Client: What is the target, and where does the binder sit on it?

Consultant: It is an arsenate reductase from Actinomycetes. The binder, a nanobody, is modelled against a helix and the neighbouring edge of a beta sheet. The structures and binding effects here may be plausible, but all are computed and none measured.

Client: Here are the sequences, numbered sequentially along each chain, with no antibody scheme.

Target: MDSLLTTDACTLPTTDRPLRLAEFDDLFETSVHQAEFAGDLVRLQLTGEVGLEARVRDLAERESACCSFFTFELTGDDEHLTLDISVLPQHRDLLDDLAARARRLSA

Starting nanobody: QLQLVESGGGLVQAGGSMRLSCAASGFPDIESMGWHRQAPGKQRELVAKIKANVKRYDDSVKGRFTISRDNTKNTVYLQMNSLKVEDTAVYYCAAEDASYDDDDPYWGQGTQVTVSS

In silico complex, binder last:
Amino acid sequence: MDSLLTTDACTLPTTDRPLRLAEFDDLFETSVHQAEFAGDLVRLQLTGEVGLEARVRDLAERESACCSFFTFELTGDDEHLTLDISVLPQHRDLLDDLAARARRLSA
Amino acid sequence: QLQLVESGGGLVQAGGSMRLSCAASGFPDIESMGWHRQAPGKQRELVAKIKANVKRYDDSVKGRFTISRDNTKNTVYLQMNSLKVEDTAVYYCAAEDASYDDDDPYWGQGTQVTVSS
């Protein structure tokens, strides 16, 4: 079972979690063109349509409101956006699962 | 009365470090806090913003500045390292509150940061 669907560290109802993951999957599939994976940090380089920065920021903000284990850092703009995702060591399995999705879908 | 009070500014040599603080009072439900800066003759520009666990940085400060927030004190901090002369500006604290429907954040009075070579 994917830890992102089952973790007790998140307040998002279990039935809503697949929908949230689908939003991340869509982002990984459509906009991520480079990903670096290092232990407790995932760095994504994104590019896409006008409004990408706002879309990514909104997704990250909604995720962090219910699931406080990720820290998101955004830099850049719609044309060249960097998203850094990190966790404390006790939540590394959650980041590993998200990174595995990003790796599969951005390739 | 809604109030944002900045502190920590001053004079520092290039390569140095400085920490700014901004305490918010009177806000019912702060959504986000952040820092903007305005250099002479320029428009006010975003430096860093934090909402929940999402941080946003201007490219010019990435890797040098760190924003953080203490929600128990409604206080935001900006740790500024590896300061450059071009970082010289008035730094303004900004806050957005969920209780108010507006397009602009609420602003502090500003604190001067001067980086000398």

How do they meet?

Consultant: Mostly through the binder's CDR2 loop. Its Asn53, Lys55 and Tyr57 pair backbone to backbone with target Phe72 and Leu74, while its Val54 rests against target Ala60, Glu61 and Phe72. Binder Lys51 and Arg56 form salt bridges with target Glu61 and Glu53, respectively.

Client: Each round mutates the current lead, beginning with this design. How do N53S and V54Q change affinity?

Consultant: They probably lower it sharply, and no reliable pose emerges. Serine may be too short for binder Asn53's hydrogen bonds to the backbone of target Ser68 and Phe70, while glutamine puts a polar group where valine was packed. Either could be responsible.

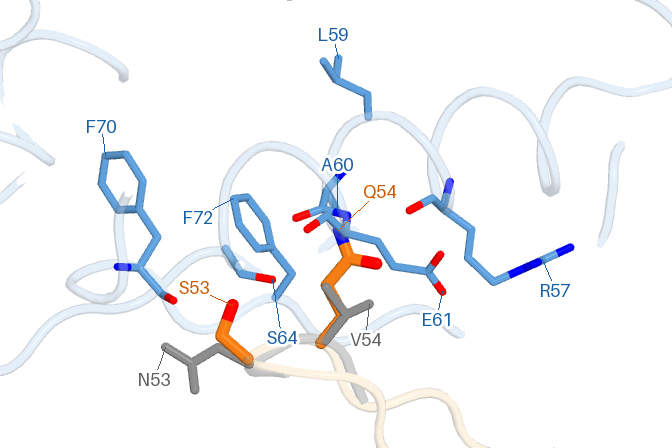
N53S and V54Q laid onto the earlier pose near target Ala60, Glu61 and Phe72, with old side chains gray, new ones orange and target residues blue. Throughout, dashed lines are the polar contacts of just the one model drawn; a bond that most other predictions lack is treated as absent in the text.

Client: What do A52L and K55R do to affinity?

Consultant: They are predicted to raise it, and this becomes the current lead. Binder Ala52 only grazed target Ser64, whereas leucine lies against Ser64 and Ala65. Binder Arg55 keeps the lysine's contacts. Fuller packing on the helix is a plausible cause, though the mutations come together.

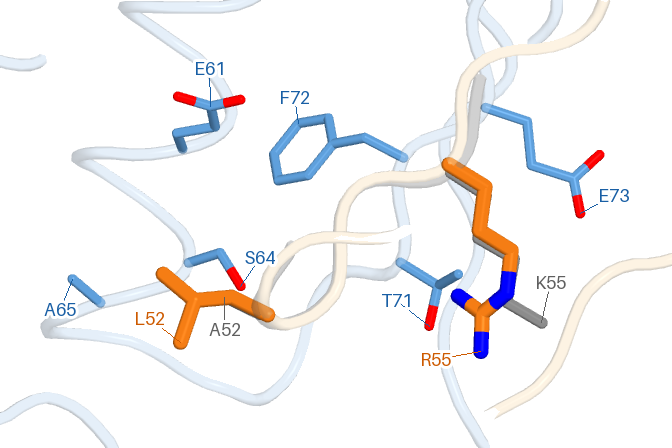
A52L and K55R near target Ser64, Ala65 and Glu73.

Client: What's the likely effect of N53D with Y57F?

Consultant: Likely a large loss in binding, with no dependable pose. Aspartate cannot donate hydrogen bonds to the target's backbone as asparagine's amide can. Phenylalanine removes only a hydroxyl, but its share is unknown.

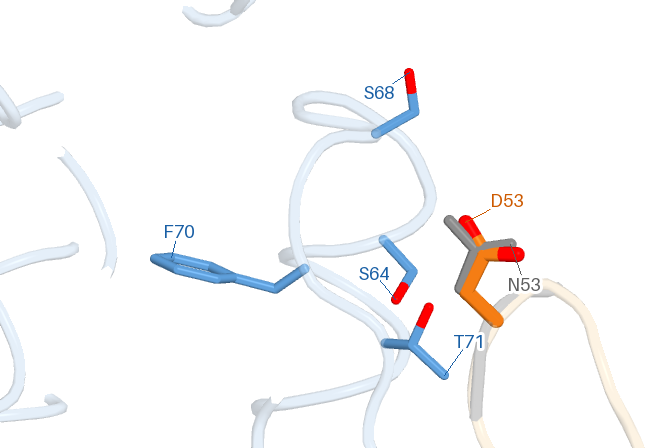
N53D near target Ser64, Ser68 and Phe70.

Client: Is R55H an improvement over the current lead?

Consultant: No, predicted binding is on par, so arginine stays. Histidine keeps the backbone bonds to target Phe72 and Leu74 and still leans on Glu73, suggesting that the backbone matters most here.

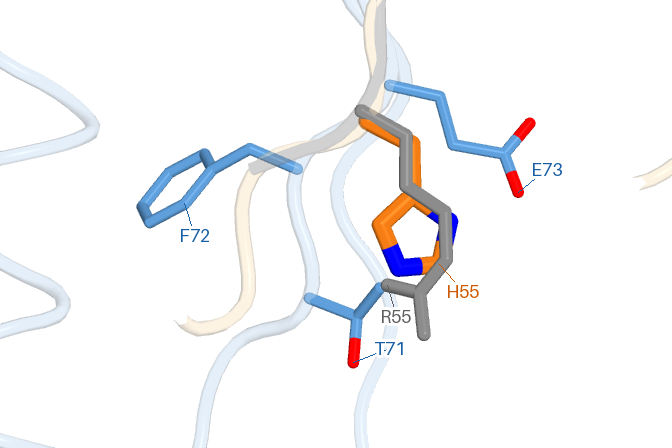
R55H beside target Thr71, Phe72 and Glu73.

Client: Is binding lost with N53G?

Consultant: Yes, predicted binding falls steeply, and the binder cannot be placed with confidence. Glycine removes the amide that reached target Ser68 and Phe70, and may also loosen the loop. This single mutation shows how much the model depends on binder Asn53.

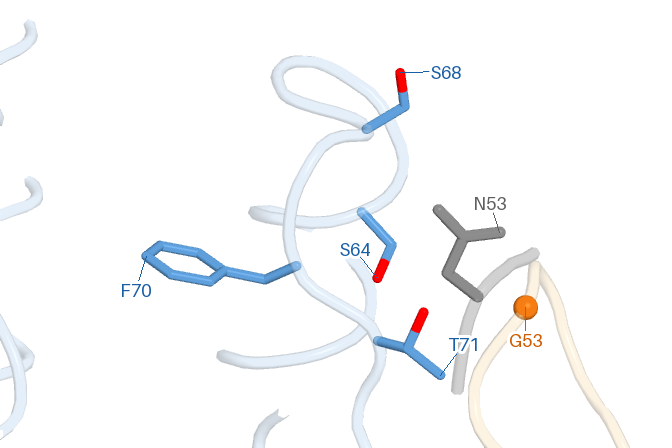
N53G near target Ser64, Ser68 and Phe70.

Client: How does K51E change affinity?

Consultant: It probably lowers it. The side chain still touches target Glu61, but a salt bridge gives way to two neighbouring negative charges, which presumably repel.

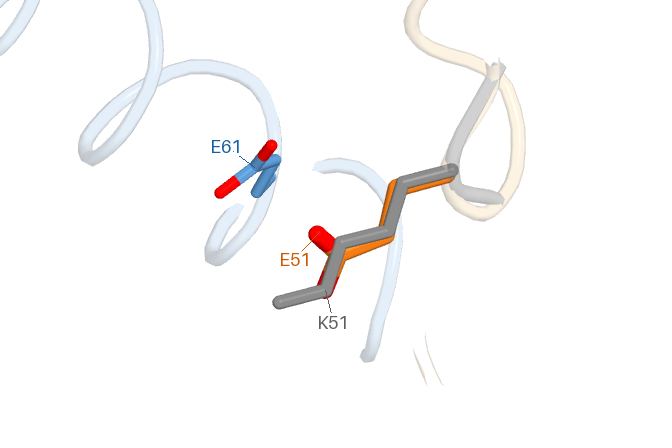
K51E beside target Glu61.

Client: What do L52A and E96I do to affinity?

Consultant: They reduce predicted affinity greatly, leaving no trustworthy pose. Alanine lacks leucine's reach toward target Ser64 and Ala65. Yet the starting design docked with alanine there, so losing binder Glu96, in CDR3, may matter too.

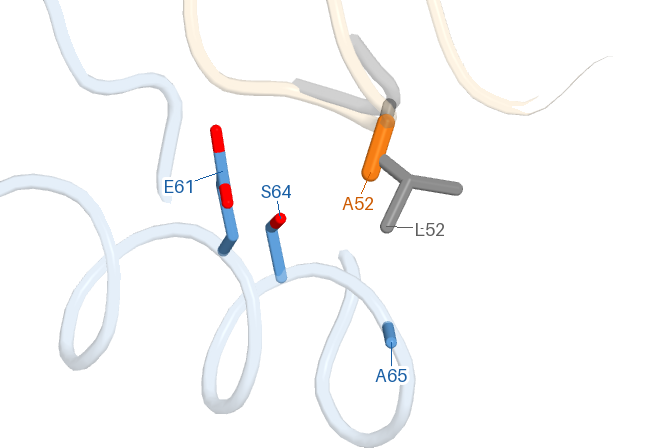
L52A near target Glu61, Ser64 and Ala65.

Client: What's the likely effect of L52N?

Consultant: Likely a large loss in binding. Asparagine still meets target Ser64 but no longer Ala65. It is close to leucine in size, so this patch of helix seems to prefer a nonpolar partner.

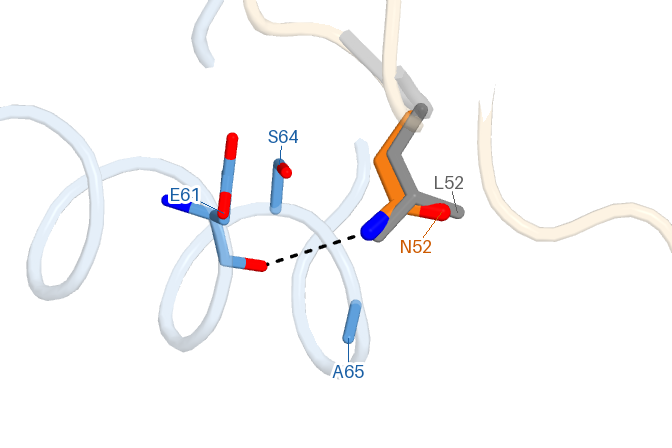
L52N near target Ser64 and Ala65.

Client: Does L52K with D58Y improve on the current lead?

Consultant: No, it's predicted to be a long step backward, with no settled pose. Lysine brings a charge to the spot where leucine packed, while tyrosine adds bulk where binder Asp58 just brushed target Thr75. Their effects cannot be separated.

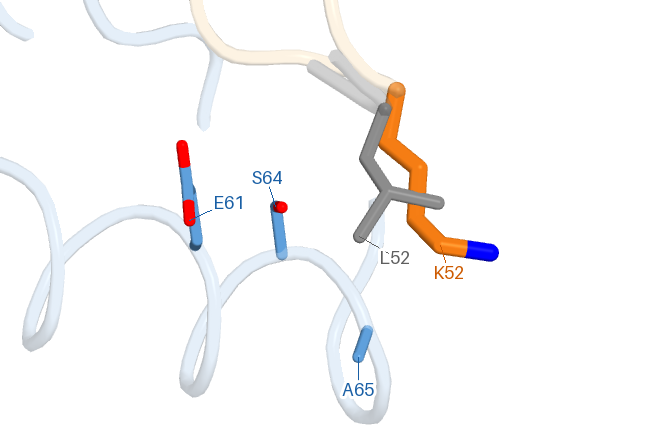
L52K near target Glu61, Ser64 and Ala65.

Client: Is binding lost with R56M?

Consultant: No, it's predicted to be preserved, though the current lead stays. Methionine lies against target Arg57, giving up the salt bridge to target Glu53, and both it and binder Asp59 lack the earlier bonds to target Gly76. A new salt bridge from binder Arg55 to target Glu73 may compensate.

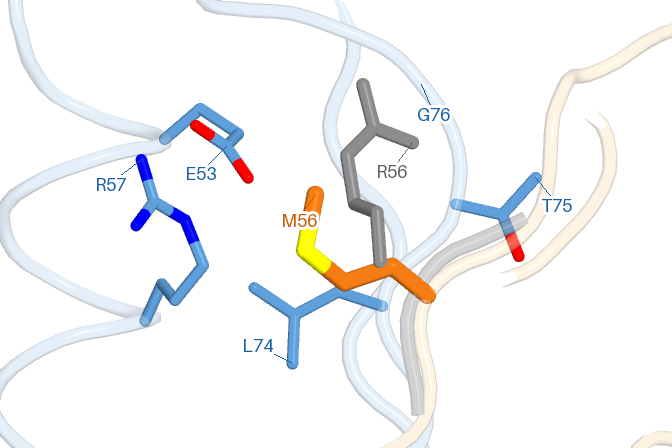
R56M among target Glu53, Arg57 and Gly76.

Client: How do R55V and R56L change affinity?

Consultant: They probably leave it unchanged, and neither is kept. Valine preserves the backbone pairing, and leucine touches target Leu74. The arginines' contacts with target Glu73, Glu53 and Gly76 disappear, so they look dispensable.

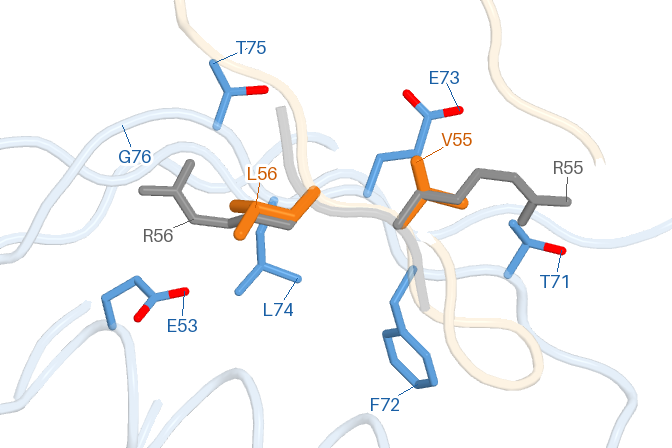
R55V and R56L near target Glu53, Glu73 and Leu74.

Client: What do L52V and N53D do to affinity?

Consultant: They are expected to reduce it severely, and no convincing pose appears. Valine has less reach toward the helix, and aspartate again removes a hydrogen-bond donor. Every replacement of binder Asn53 so far accompanies a large loss, so valine cannot be judged separately.

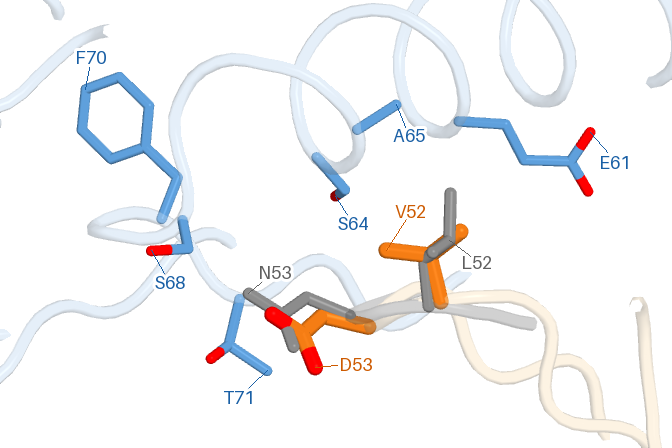
L52V and N53D near target Ser64, Ala65, Ser68 and Phe70.

Client: What's the likely effect of E96I alone?

Consultant: Likely a loss in binding. Neither side chain makes a lasting contact with the target, so the contacts don't explain it.

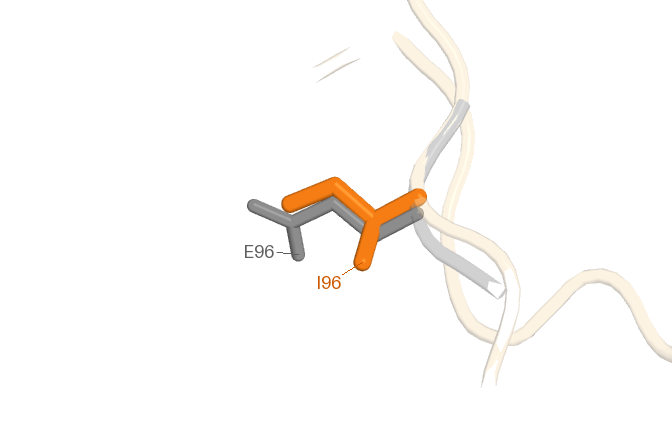
E96I, with no target residue close enough to draw.

Client: Is R56T with Y57I an improvement over the current lead?

Consultant: Yes, a predicted improvement, and both are carried forward. Binder Thr56 trades arginine's contacts for a hydrogen bond to target Arg57, while binder Ile57 keeps tyrosine's contacts with target Glu73 and Leu74. Binder Asp59 loses its bond to target Gly76, but framework Lys62 of the binder gains a salt bridge to target Glu73 and a hydrogen bond to Thr75. The smaller pair may let this stretch fit the strand better.

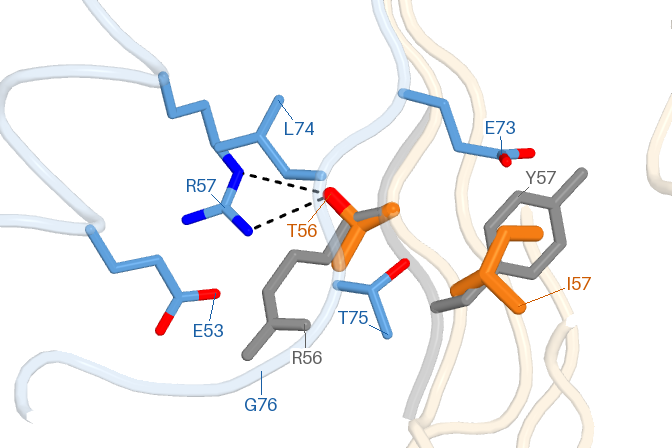
R56T and Y57I near target Arg57, Glu73, Leu74 and Thr75.

Client: Is binding lost with D58I?

Consultant: No, the model shows a gain, making this the current lead. Isoleucine, like aspartate, only skims target Thr75, but the backbone of binder Ile57 gains a hydrogen bond to that residue. The benefit may be indirect, since isoleucine favors an extended backbone.

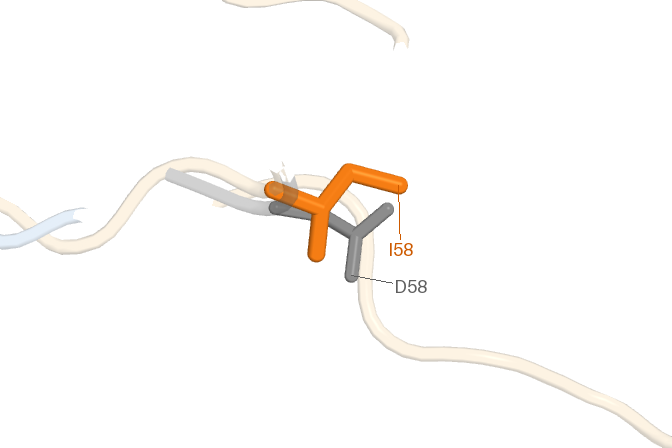
D58I, with no target residue close enough to draw.

Client: How does T56I change affinity?

Consultant: It probably leaves it unchanged, so threonine stays. Packing against target Arg57 replaces the hydrogen bond, and binder Lys49 no longer sits near that arginine's like charge. These changes may balance out.

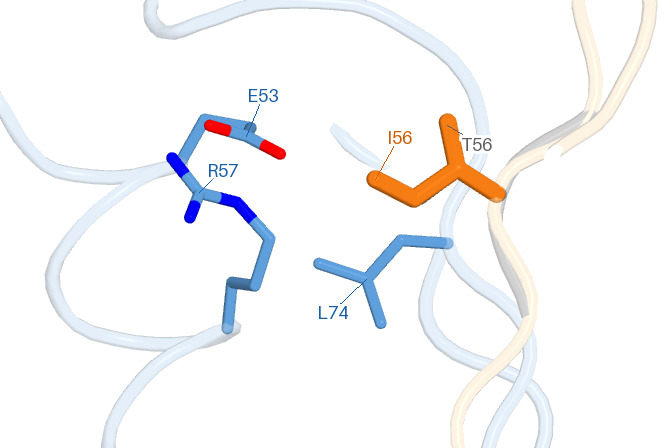
T56I near target Glu53, Arg57 and Leu74.

Client: What do T56R and I57Y do to affinity?

Consultant: This reversal is predicted to reduce it. Binder Arg56 regains its salt bridge to target Glu53 but sits close to the positive target Arg57. Binder Tyr57 lacks isoleucine's packing on target Glu73, and binder Lys62 loses its salt bridge there. That supports the smaller pair without singling out either member.

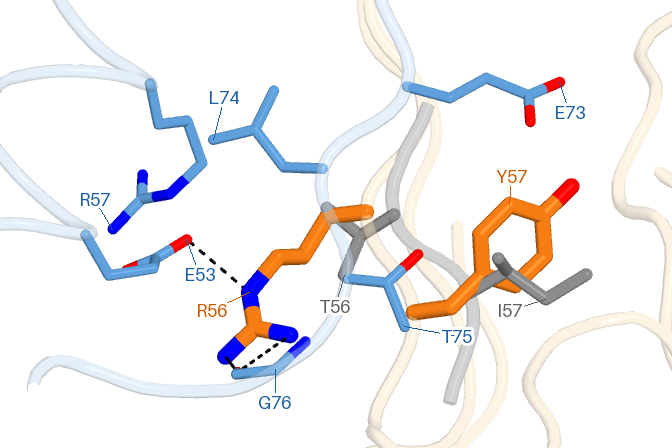
T56R and I57Y near target Glu53, Arg57 and Glu73.

Client: What's the likely effect of R55D with I57S?

Consultant: Likely a large loss in binding, with no credible pose. Both original side chains lay against target Glu73. Aspartate could repel it and serine offers little packing surface; both also favor a strand less than the residues they replace.

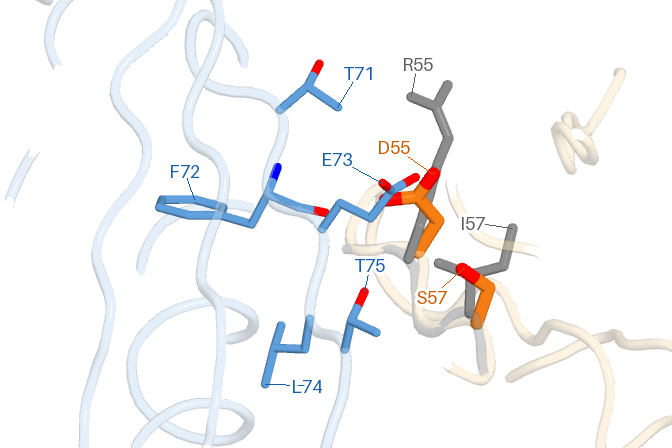
R55D and I57S laid onto the earlier pose beside target Phe72, Glu73 and Leu74.

Client: Which design is best overall?

Consultant: The one carrying A52L, K55R, R56T, Y57I and D58I. It is predicted to bind far better than the start, with a confidently modelled interface.

Final nanobody: QLQLVESGGGLVQAGGSMRLSCAASGFPDIESMGWHRQAPGKQRELVAKIKLNVRTIIDSVKGRFTISRDNTKNTVYLQMNSLKVEDTAVYYCAAEDASYDDDDPYWGQGTQVTVSS

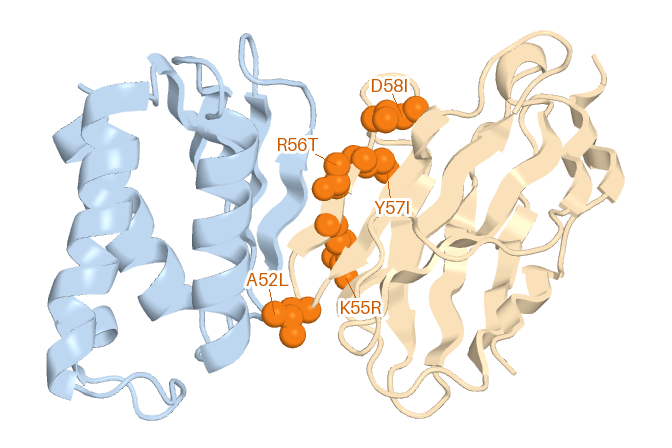
The final complex, with the target pale blue, the binder pale orange and side chains that differ from the start as orange spheres.

Client: So what does this target want from a binder?

Consultant: The predictions favor a CDR2 that pairs its backbone with target Phe72 and Leu74, with binder Asn53 bonding to the target loop at Ser68. Against the helix, they favor a positive binder Lys51 for target Glu61 and a nonpolar Leu52 for target Ser64 and Ala65. Binder Val54 packs between helix and strand, though it is never changed alone.

Binder position 55 accepts arginine, histidine or valine, and 56 is also tolerant. The favored combination is threonine or isoleucine at 56 with isoleucines at 57 and 58; in the final model, binder Lys62 forms salt bridges with target Glu73 and Asp84.

In the binder, the predictions argue against replacing Asn53, a negative charge at 51, a polar residue at 52, aspartate at 55 together with serine at 57, and isoleucine at 96, even though that position has no steady contact with the target.